Researcher: A valine sits just after a proline in a loop of this target, offering both a greasy side chain and backbone groups for hydrogen bonding. The protein is a DUF1579 family member from Variovorax.

Target: MRTLAVAGLLSFLQFGAQAQPVLVGQWKSDAVRTIQFNKERARLDDKKLEFLSQLMGKMTVTFTEDLVAYDMPDGNMRFGGGQTHWFQGFKETHPYSQIGHTRNTVAVRSTTPVSGNDSITVYNFEDANTMWVYLGGADNGFPEEHLREYFIRMR

Starting minibinder, 90 residues: MRKRRKLKPFQEYVLEELKKAKSFTEIGLVLDEALDILEEIIEEEEDFEEGEIEVYIQEYIRPSGYVITFEAEVVDGEIIDAVWRIRKEE

Modelled complex:
Amino acid sequence: MRTLAVAGLLSFLQFGAQAQPVLVGQWKSDAVRTIQFNKERARLDDKKLEFLSQLMGKMTVTFTEDLVAYDMPDGNMRFGGGQTHWFQGFKETHPYSQIGHTRNTVAVRSTTPVSGNDSITVYNFEDANTMWVYLGGADNGFPEEHLREYFIRMR
Amino acid sequence: MRKRRKLKPFQEYVLEELKKAKSFTEIGLVLDEALDILEEIIEEEEDFEEGEIEVYIQEYIRPSGYVITFEAEVVDGEIIDAVWRIRKEE
């Protein structure tokens, strides 16, 4: 009368193994999706959208099993007033740890590029090849709607 | 040289917000907001002096080594040029 527990357990394990998003890979910042979301859903104004568009679509983020690598090229951007401003890009590689996941998220603890902060980033997966992160917090005075940066898998 | 009283609290505010930023994109957004605040300060000062104004915000981000500076030129109460630089010091 106790023959079905093993089959139920195997079914549960099968679903668990299939639910975790795959973070490992190479990801590119997706300017089109990022600007579309922040304009339409986050209701970010046109001035800030123009500024944001100067940063989007440039950075590559590469995850291995234990390292995250950021590659941001040198670039120019405009802050109000119309003049072009230069910034120096960066290449940084840091260890990371996965501290949790759901069916469509992965929480990562690592060193933030440029600032060097130890922080937690939640990668939100819309599918196997599309993820987004939260930009800015309520603490930073950004709009009520939360801003996003989208990434698309390159490989 | 005499500075407007609002410029020092502004510089301190921007520095504190930069310390909170958790990504390169957030640093950029803080700097963009800072320009909006500076425009408001300038609009409120009826007798803002003509000429170049340097609002200097510097943050040594160790271990990254980045330095952030802001410079603005104001003529007749308007910002006619503003430069944010984010560069790695050494």

Modeller: That valine is the target's V114. All structures and outcomes here are computed, not measured.

Researcher: Tell me whether A21M+S23P in the binder affects binding.

Modeller: It seems to: predicted binding weakens. Both positions lie in a loop, which proline would stiffen. Neither this variant nor the start docks convincingly, so contacts offer no explanation.

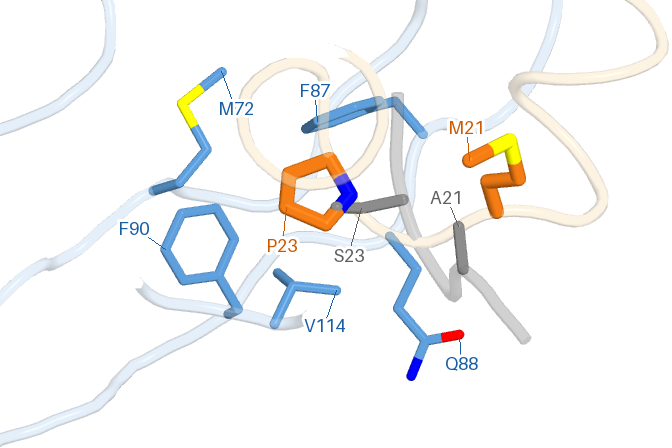
A21M+S23P near target F87, F90 and V114, with old side chains (overlaid on the new pose) gray, new ones orange and target residues blue. The close-ups each come from a single predicted structure, whose polar contacts are dashed; the text goes by what most predictions agree on, which may be fewer bonds.

Researcher: What does L31N+S64P do to affinity?

Modeller: Lowers it, by prediction. The second helix loses a hydrophobic side chain and a loop loses a hydroxyl, but there is still no reliable pose to interpret.

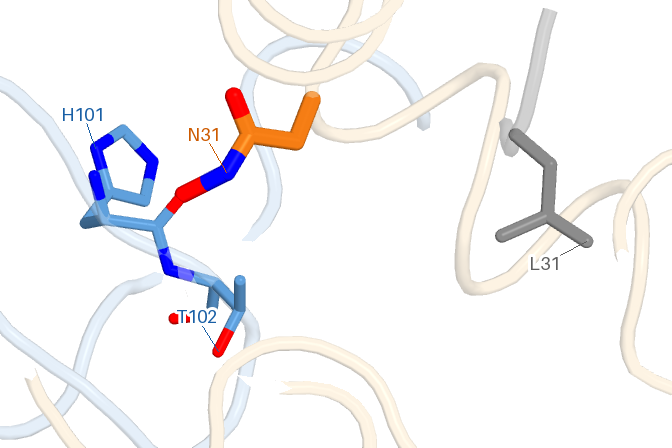
L31N near target H101 and T102, with the old binder overlaid.

Researcher: Does binding survive T25N+K88R intact?

Modeller: No, it is predicted to weaken. Asparagine makes position 25 in the second helix more polar, while arginine keeps the third strand's charge. The binder's placement remains uncertain.

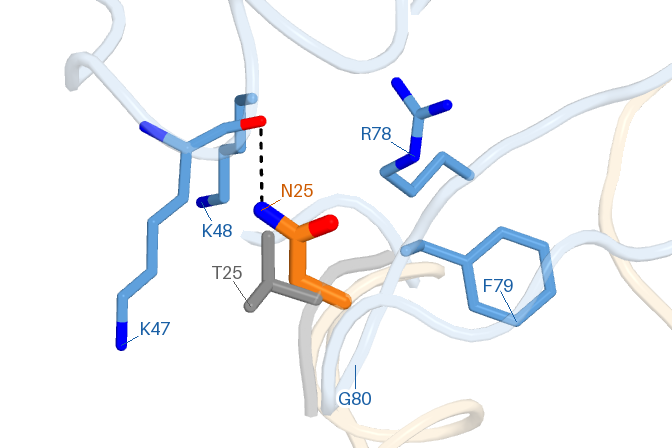
T25N near target K47, K48 and F79, with the old binder overlaid.

Researcher: If the binder carried E39D+K88P, would binding get stronger?

Modeller: No, it is expected to weaken instead. Aspartate is less comfortable in helices than glutamate, and proline can disrupt a strand, though no trustworthy complex confirms either explanation.

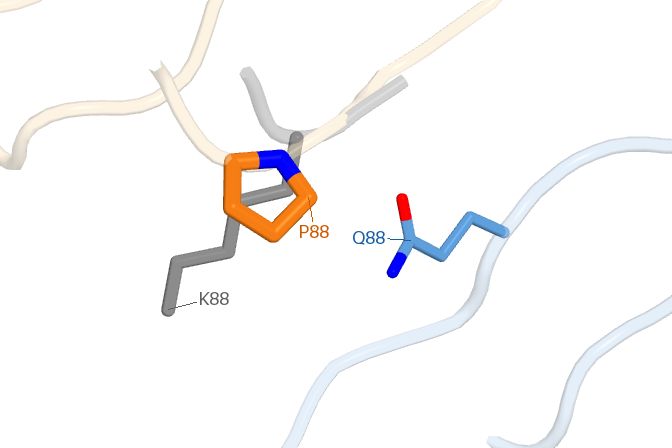
The binder's K88P beside the target's Q88.

Researcher: Consider F24V+S64F. Does it raise, lower or preserve binding?

Modeller: Lowers it in the model. An aromatic ring leaves the second helix and another appears in a loop, with docking still unresolved. The start remains the working design.

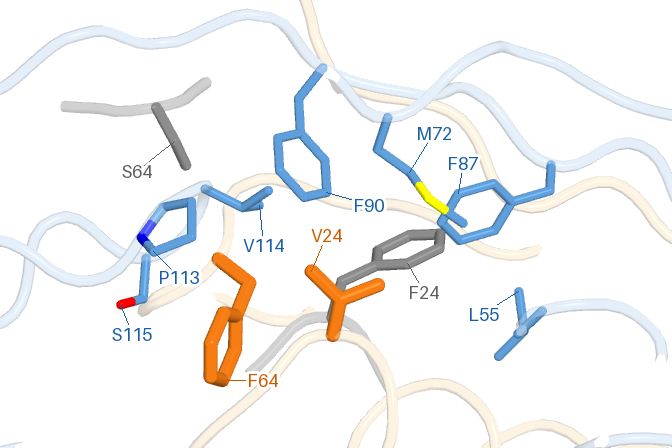
F24V+S64F near target L55, F87, F90 and V114.

Researcher: Would T25V+V83D bind any differently from the working design?

Modeller: Yes, more strongly by prediction, and a credible pose emerges. V25 rests against the target's hydrophobic M56 and L135, while D83, on the third strand, hydrogen-bonds to target H85. Either substitution could be responsible. This becomes the working design.

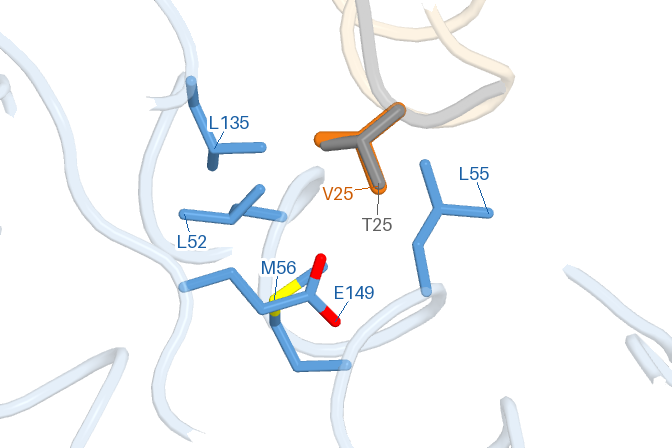
T25V beside target M56, L135 and E149.

Researcher: Does E33S+S64I affect binding?

Modeller: It seems to: predicted binding weakens sharply and the pose becomes unreliable. E33 only grazes target K48, but S64 hydrogen-bonds to the backbone of target V114. Isoleucine has no hydroxyl, so losing that bond is a plausible cause.

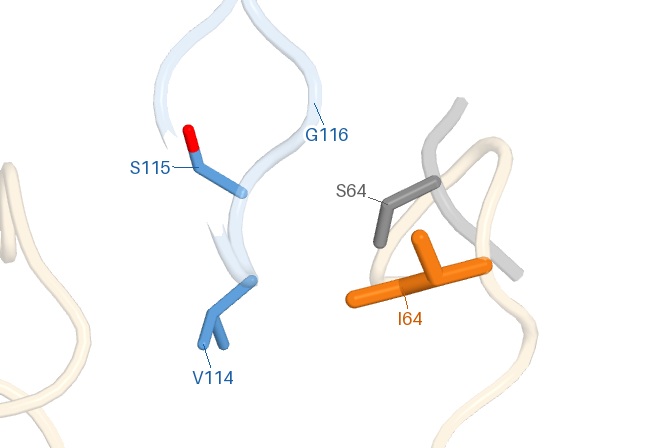
S64I overlaid on the earlier pose, near target V114 and S115.

Researcher: Tell me what E33Q+F70H does to affinity.

Modeller: Lowers it, as modelled, leaving no dependable pose. The binder gives up a negative charge near target K48, and F70, which lies against target F79 from the second strand, becomes smaller and more polar. Either loss could matter.

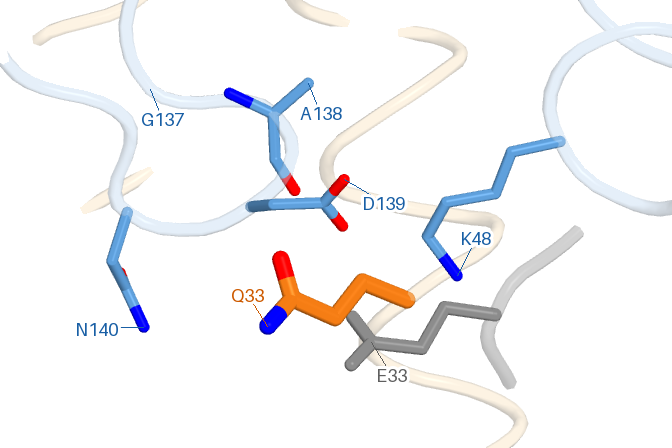
E33Q near target K48, D139 and N140.

Researcher: Does binding survive I79Q+I80S?

Modeller: No, the prediction is much weaker, with uncertain docking. Neither isoleucine consistently touches the target, so contacts don't explain it. Polar replacements may undermine the binder's third strand.

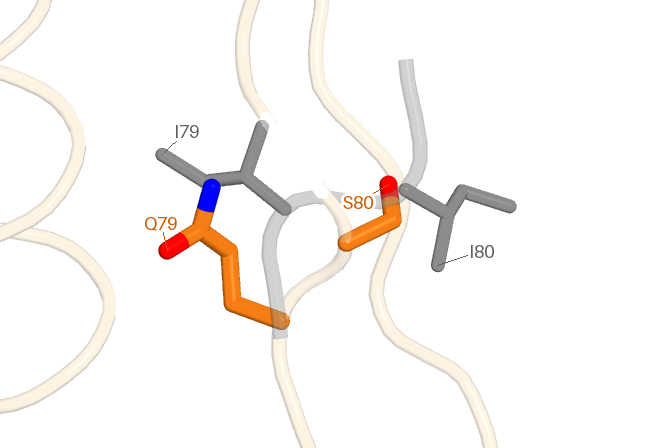
I79Q+I80S overlaid on the earlier pose, with no target residue close enough to draw.

Researcher: With E17Q+R62T, would binding get stronger?

Modeller: Yes, much stronger by prediction. On the first strand, R62 only brushes target S115, whereas T62 nestles against V114 and S115 and hydrogen-bonds to the V114 backbone. A short hydroxyl side chain seems to suit that loop. In the first helix, position 17 goes from no steady contact to skimming target N140 and G141.

Elsewhere, binder A21 and D81 gain hydrogen bonds to target N117 and Q83, while D83 loses its bond to H85, and L35 and I61 lose contacts. The credit can't be divided, and both substitutions join the working design.

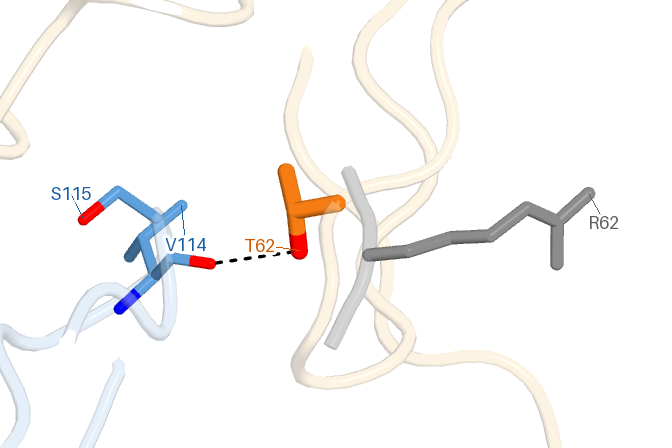
R62T beside target V114 and S115.

Researcher: Consider Y66I+A82I. Does it raise, lower or preserve binding?

Modeller: Lowers it greatly in the model, and no clear pose remains. Y66, on the second strand, lies against target F90, E92 and V114 and hydrogen-bonds to E92. Isoleucine supplies neither ring nor hydroxyl. It may also be too bulky where A82 meets target F79.

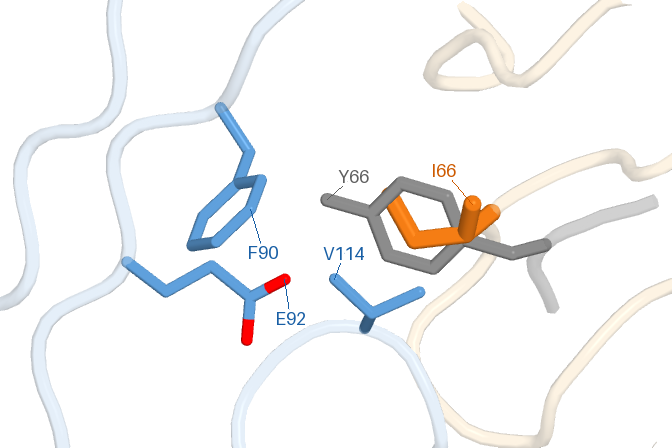
Y66I near target F90, E92 and V114.

Researcher: Would K22T+V30M bind any differently?

Modeller: Yes, more weakly by prediction. In the loop, K22 lightly touches target T112 and S119, while T22 settles against S119. M30 loses valine's faint contact with target F142. The pose shifts: binder F24 trades target M72 for M77, and V25 trades M56 for F51. That new seating may fit less well.

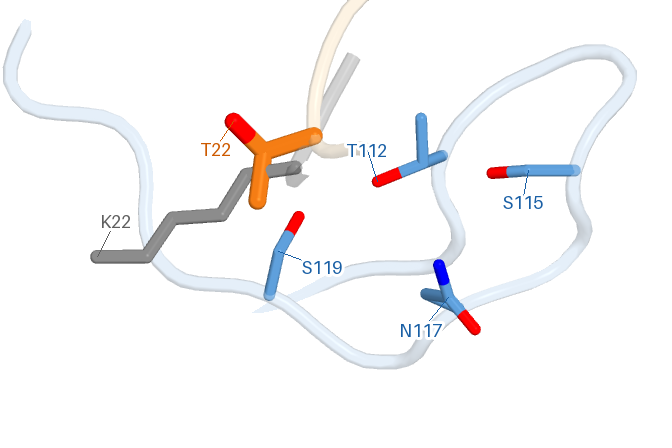
K22T near target T112, S115, N117 and S119.

Researcher: Tell me whether V30I+Q58I affects binding.

Modeller: It doesn't appear to in the prediction. I30 grazes target F142 as valine does, and position 58 on the first strand makes no lasting contact either way. Binder E26 gains a hydrogen bond to the backbone of target G137, without evident benefit. The working design stays.

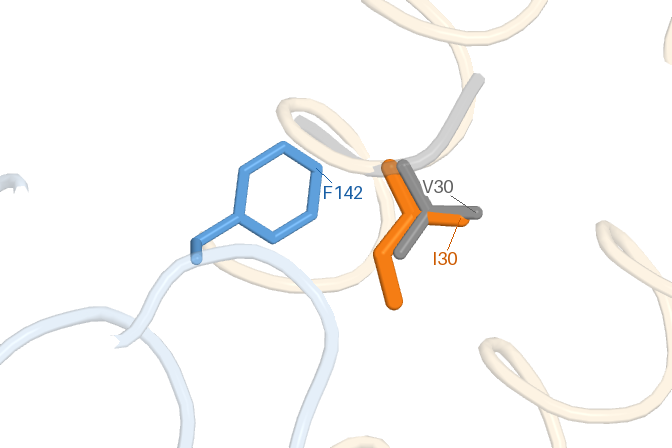
V30I beside target F142.

Researcher: What does L29M+A82L do to affinity?

Modeller: Lowers predicted affinity steeply. L29 touches target F51, and M29 reaches L135 and F142 too. L82 keeps alanine's contact with target F79 and adds a backbone hydrogen bond to H85. But binder F70 loses target F79, and D81 loses Q83. Despite added contacts, bulk at 82 may displace its neighbours, which would also fit the A82I variant, though neither isolates it.

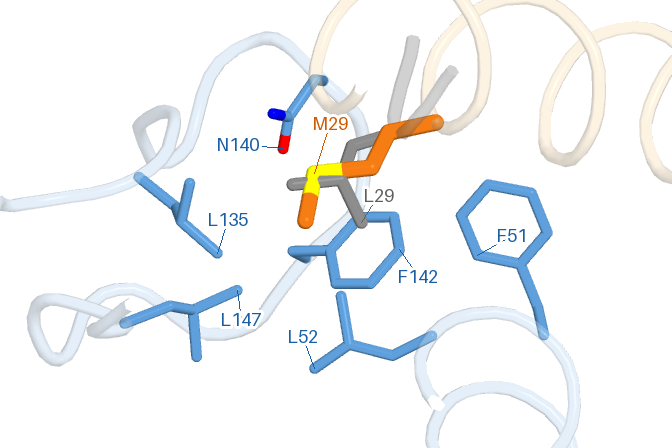
L29M among target F51, L135 and F142.

Researcher: Does binding survive S23L+V25T intact?

Modeller: Yes, and it is predicted to improve. S23 has no steady partner, whereas L23 reaches from the loop to target V133. T25, the starting residue restored, keeps valine's contacts with target M56 and L135 and adds a hydrogen bond to E149. Threonine has nearly valine's shape, which probably suits a greasy patch with an acid beside it. Binder K20 also gains a salt bridge to target D139, and the K22 backbone bonds to S115. Both substitutions enter the working design.

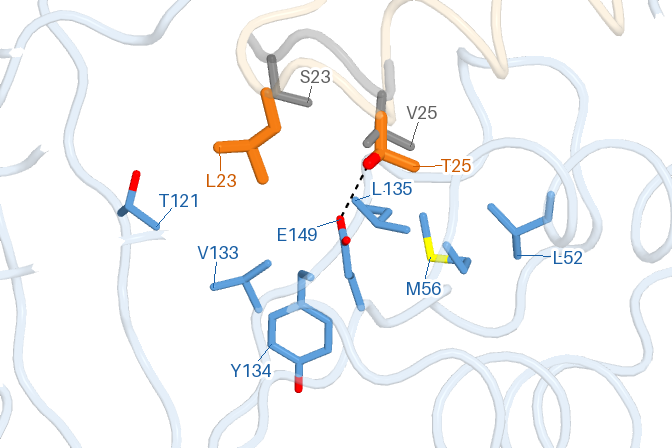
S23L+V25T near target M56, V133, L135 and E149.

Researcher: If the binder carried L23I+I68M, would binding strengthen?

Modeller: No, it is expected to weaken greatly, with no convincing pose. L23 meets target V133, and I68 on the second strand meets V114. Both replacements stay hydrophobic, so shape may matter at one or both positions.

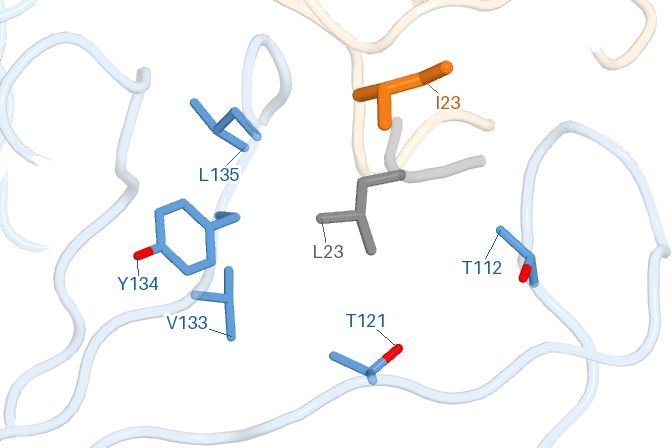
L23I near target T121, V133 and L135.

Researcher: Consider A21Q+E26D. What happens to binding?

Modeller: The model lowers it sharply and cannot place the binder reliably. A21 bonds to target N117 through its backbone, and glutamine might crowd that approach. E26 lies against target L135 and hydrogen-bonds to the G136 backbone, which the shorter aspartate may not reach.

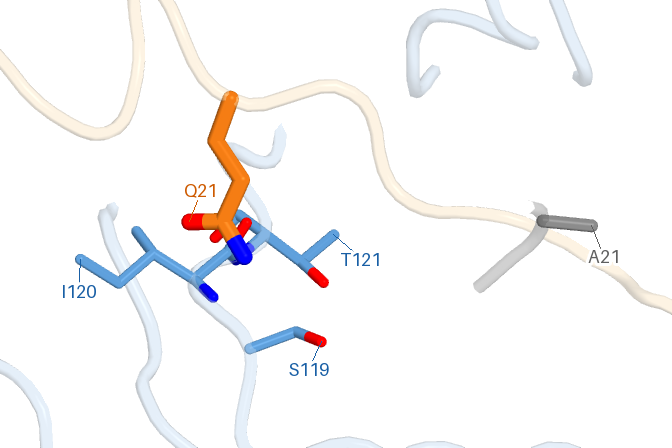
A21Q overlaid on the earlier pose, near target S119, I120 and T121.

Researcher: Would L31I+I68V bind any differently from the working design?

Modeller: Yes, far more weakly by prediction, without a secure pose. L31 has only a glancing contact with target F79, while I68 sits against V114. Valine is shorter and, like methionine, may fit there less well than isoleucine, although L31I could instead disturb its helix.

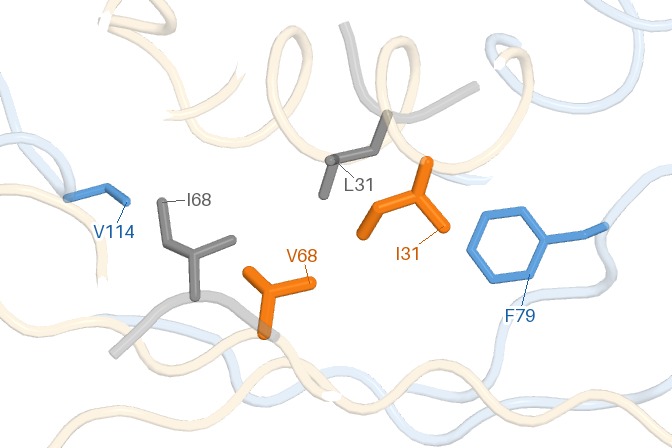
L31I+I68V near target F79 and V114.

Researcher: Which design comes out best?

Modeller: The one carrying E17Q+S23L+R62T+V83D, with a confident interface and far better predicted binding than the start.

Its sequence: MRKRRKLKPFQEYVLEQLKKAKLFTEIGLVLDEALDILEEIIEEEEDFEEGEIEVYIQEYITPSGYVITFEAEVVDGEIIDADWRIRKEE

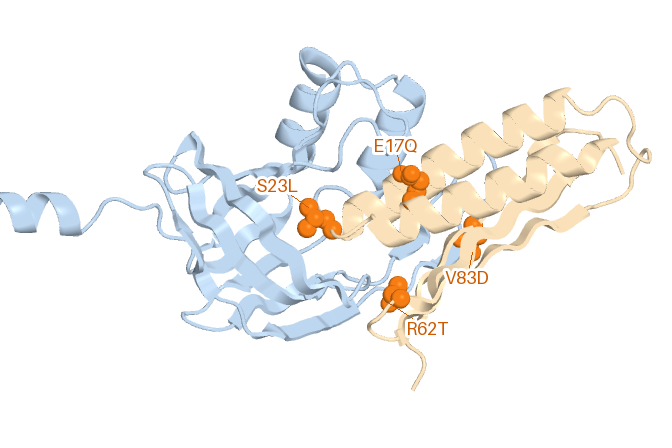
The final complex, with the target pale blue, the binder pale orange and side chains that differ from the start as orange spheres.

Researcher: What does this target want from a binder?

Modeller: The predictions favor surrounding target V114 with short hydroxyl side chains for its backbone, binder T62 and S64, and hydrophobic ones for its side chain, I27, Y66, I68 and I86. Y66 also hydrogen-bonds to target E92. Binder F24 and W84 bring large rings to the patch around target L55 and F87, while F70 and a small A82 meet F79.

They also favor leucine at binder 23 against target V133, threonine at 25 between M56, L135 and E149, a full-length glutamate at 26, and L29 against F51. Charges complement each other: binder D32, E33 and D36 face the target's K47 and K48 pair, and K20 faces D139.

Substitutions come in pairs throughout, so individual blame is tentative. Still, the predictions argue against enlarging binder 21 or 82, removing the hydroxyl at 64 or the tyrosine at 66, reshaping 68, and making 79 and 80 polar.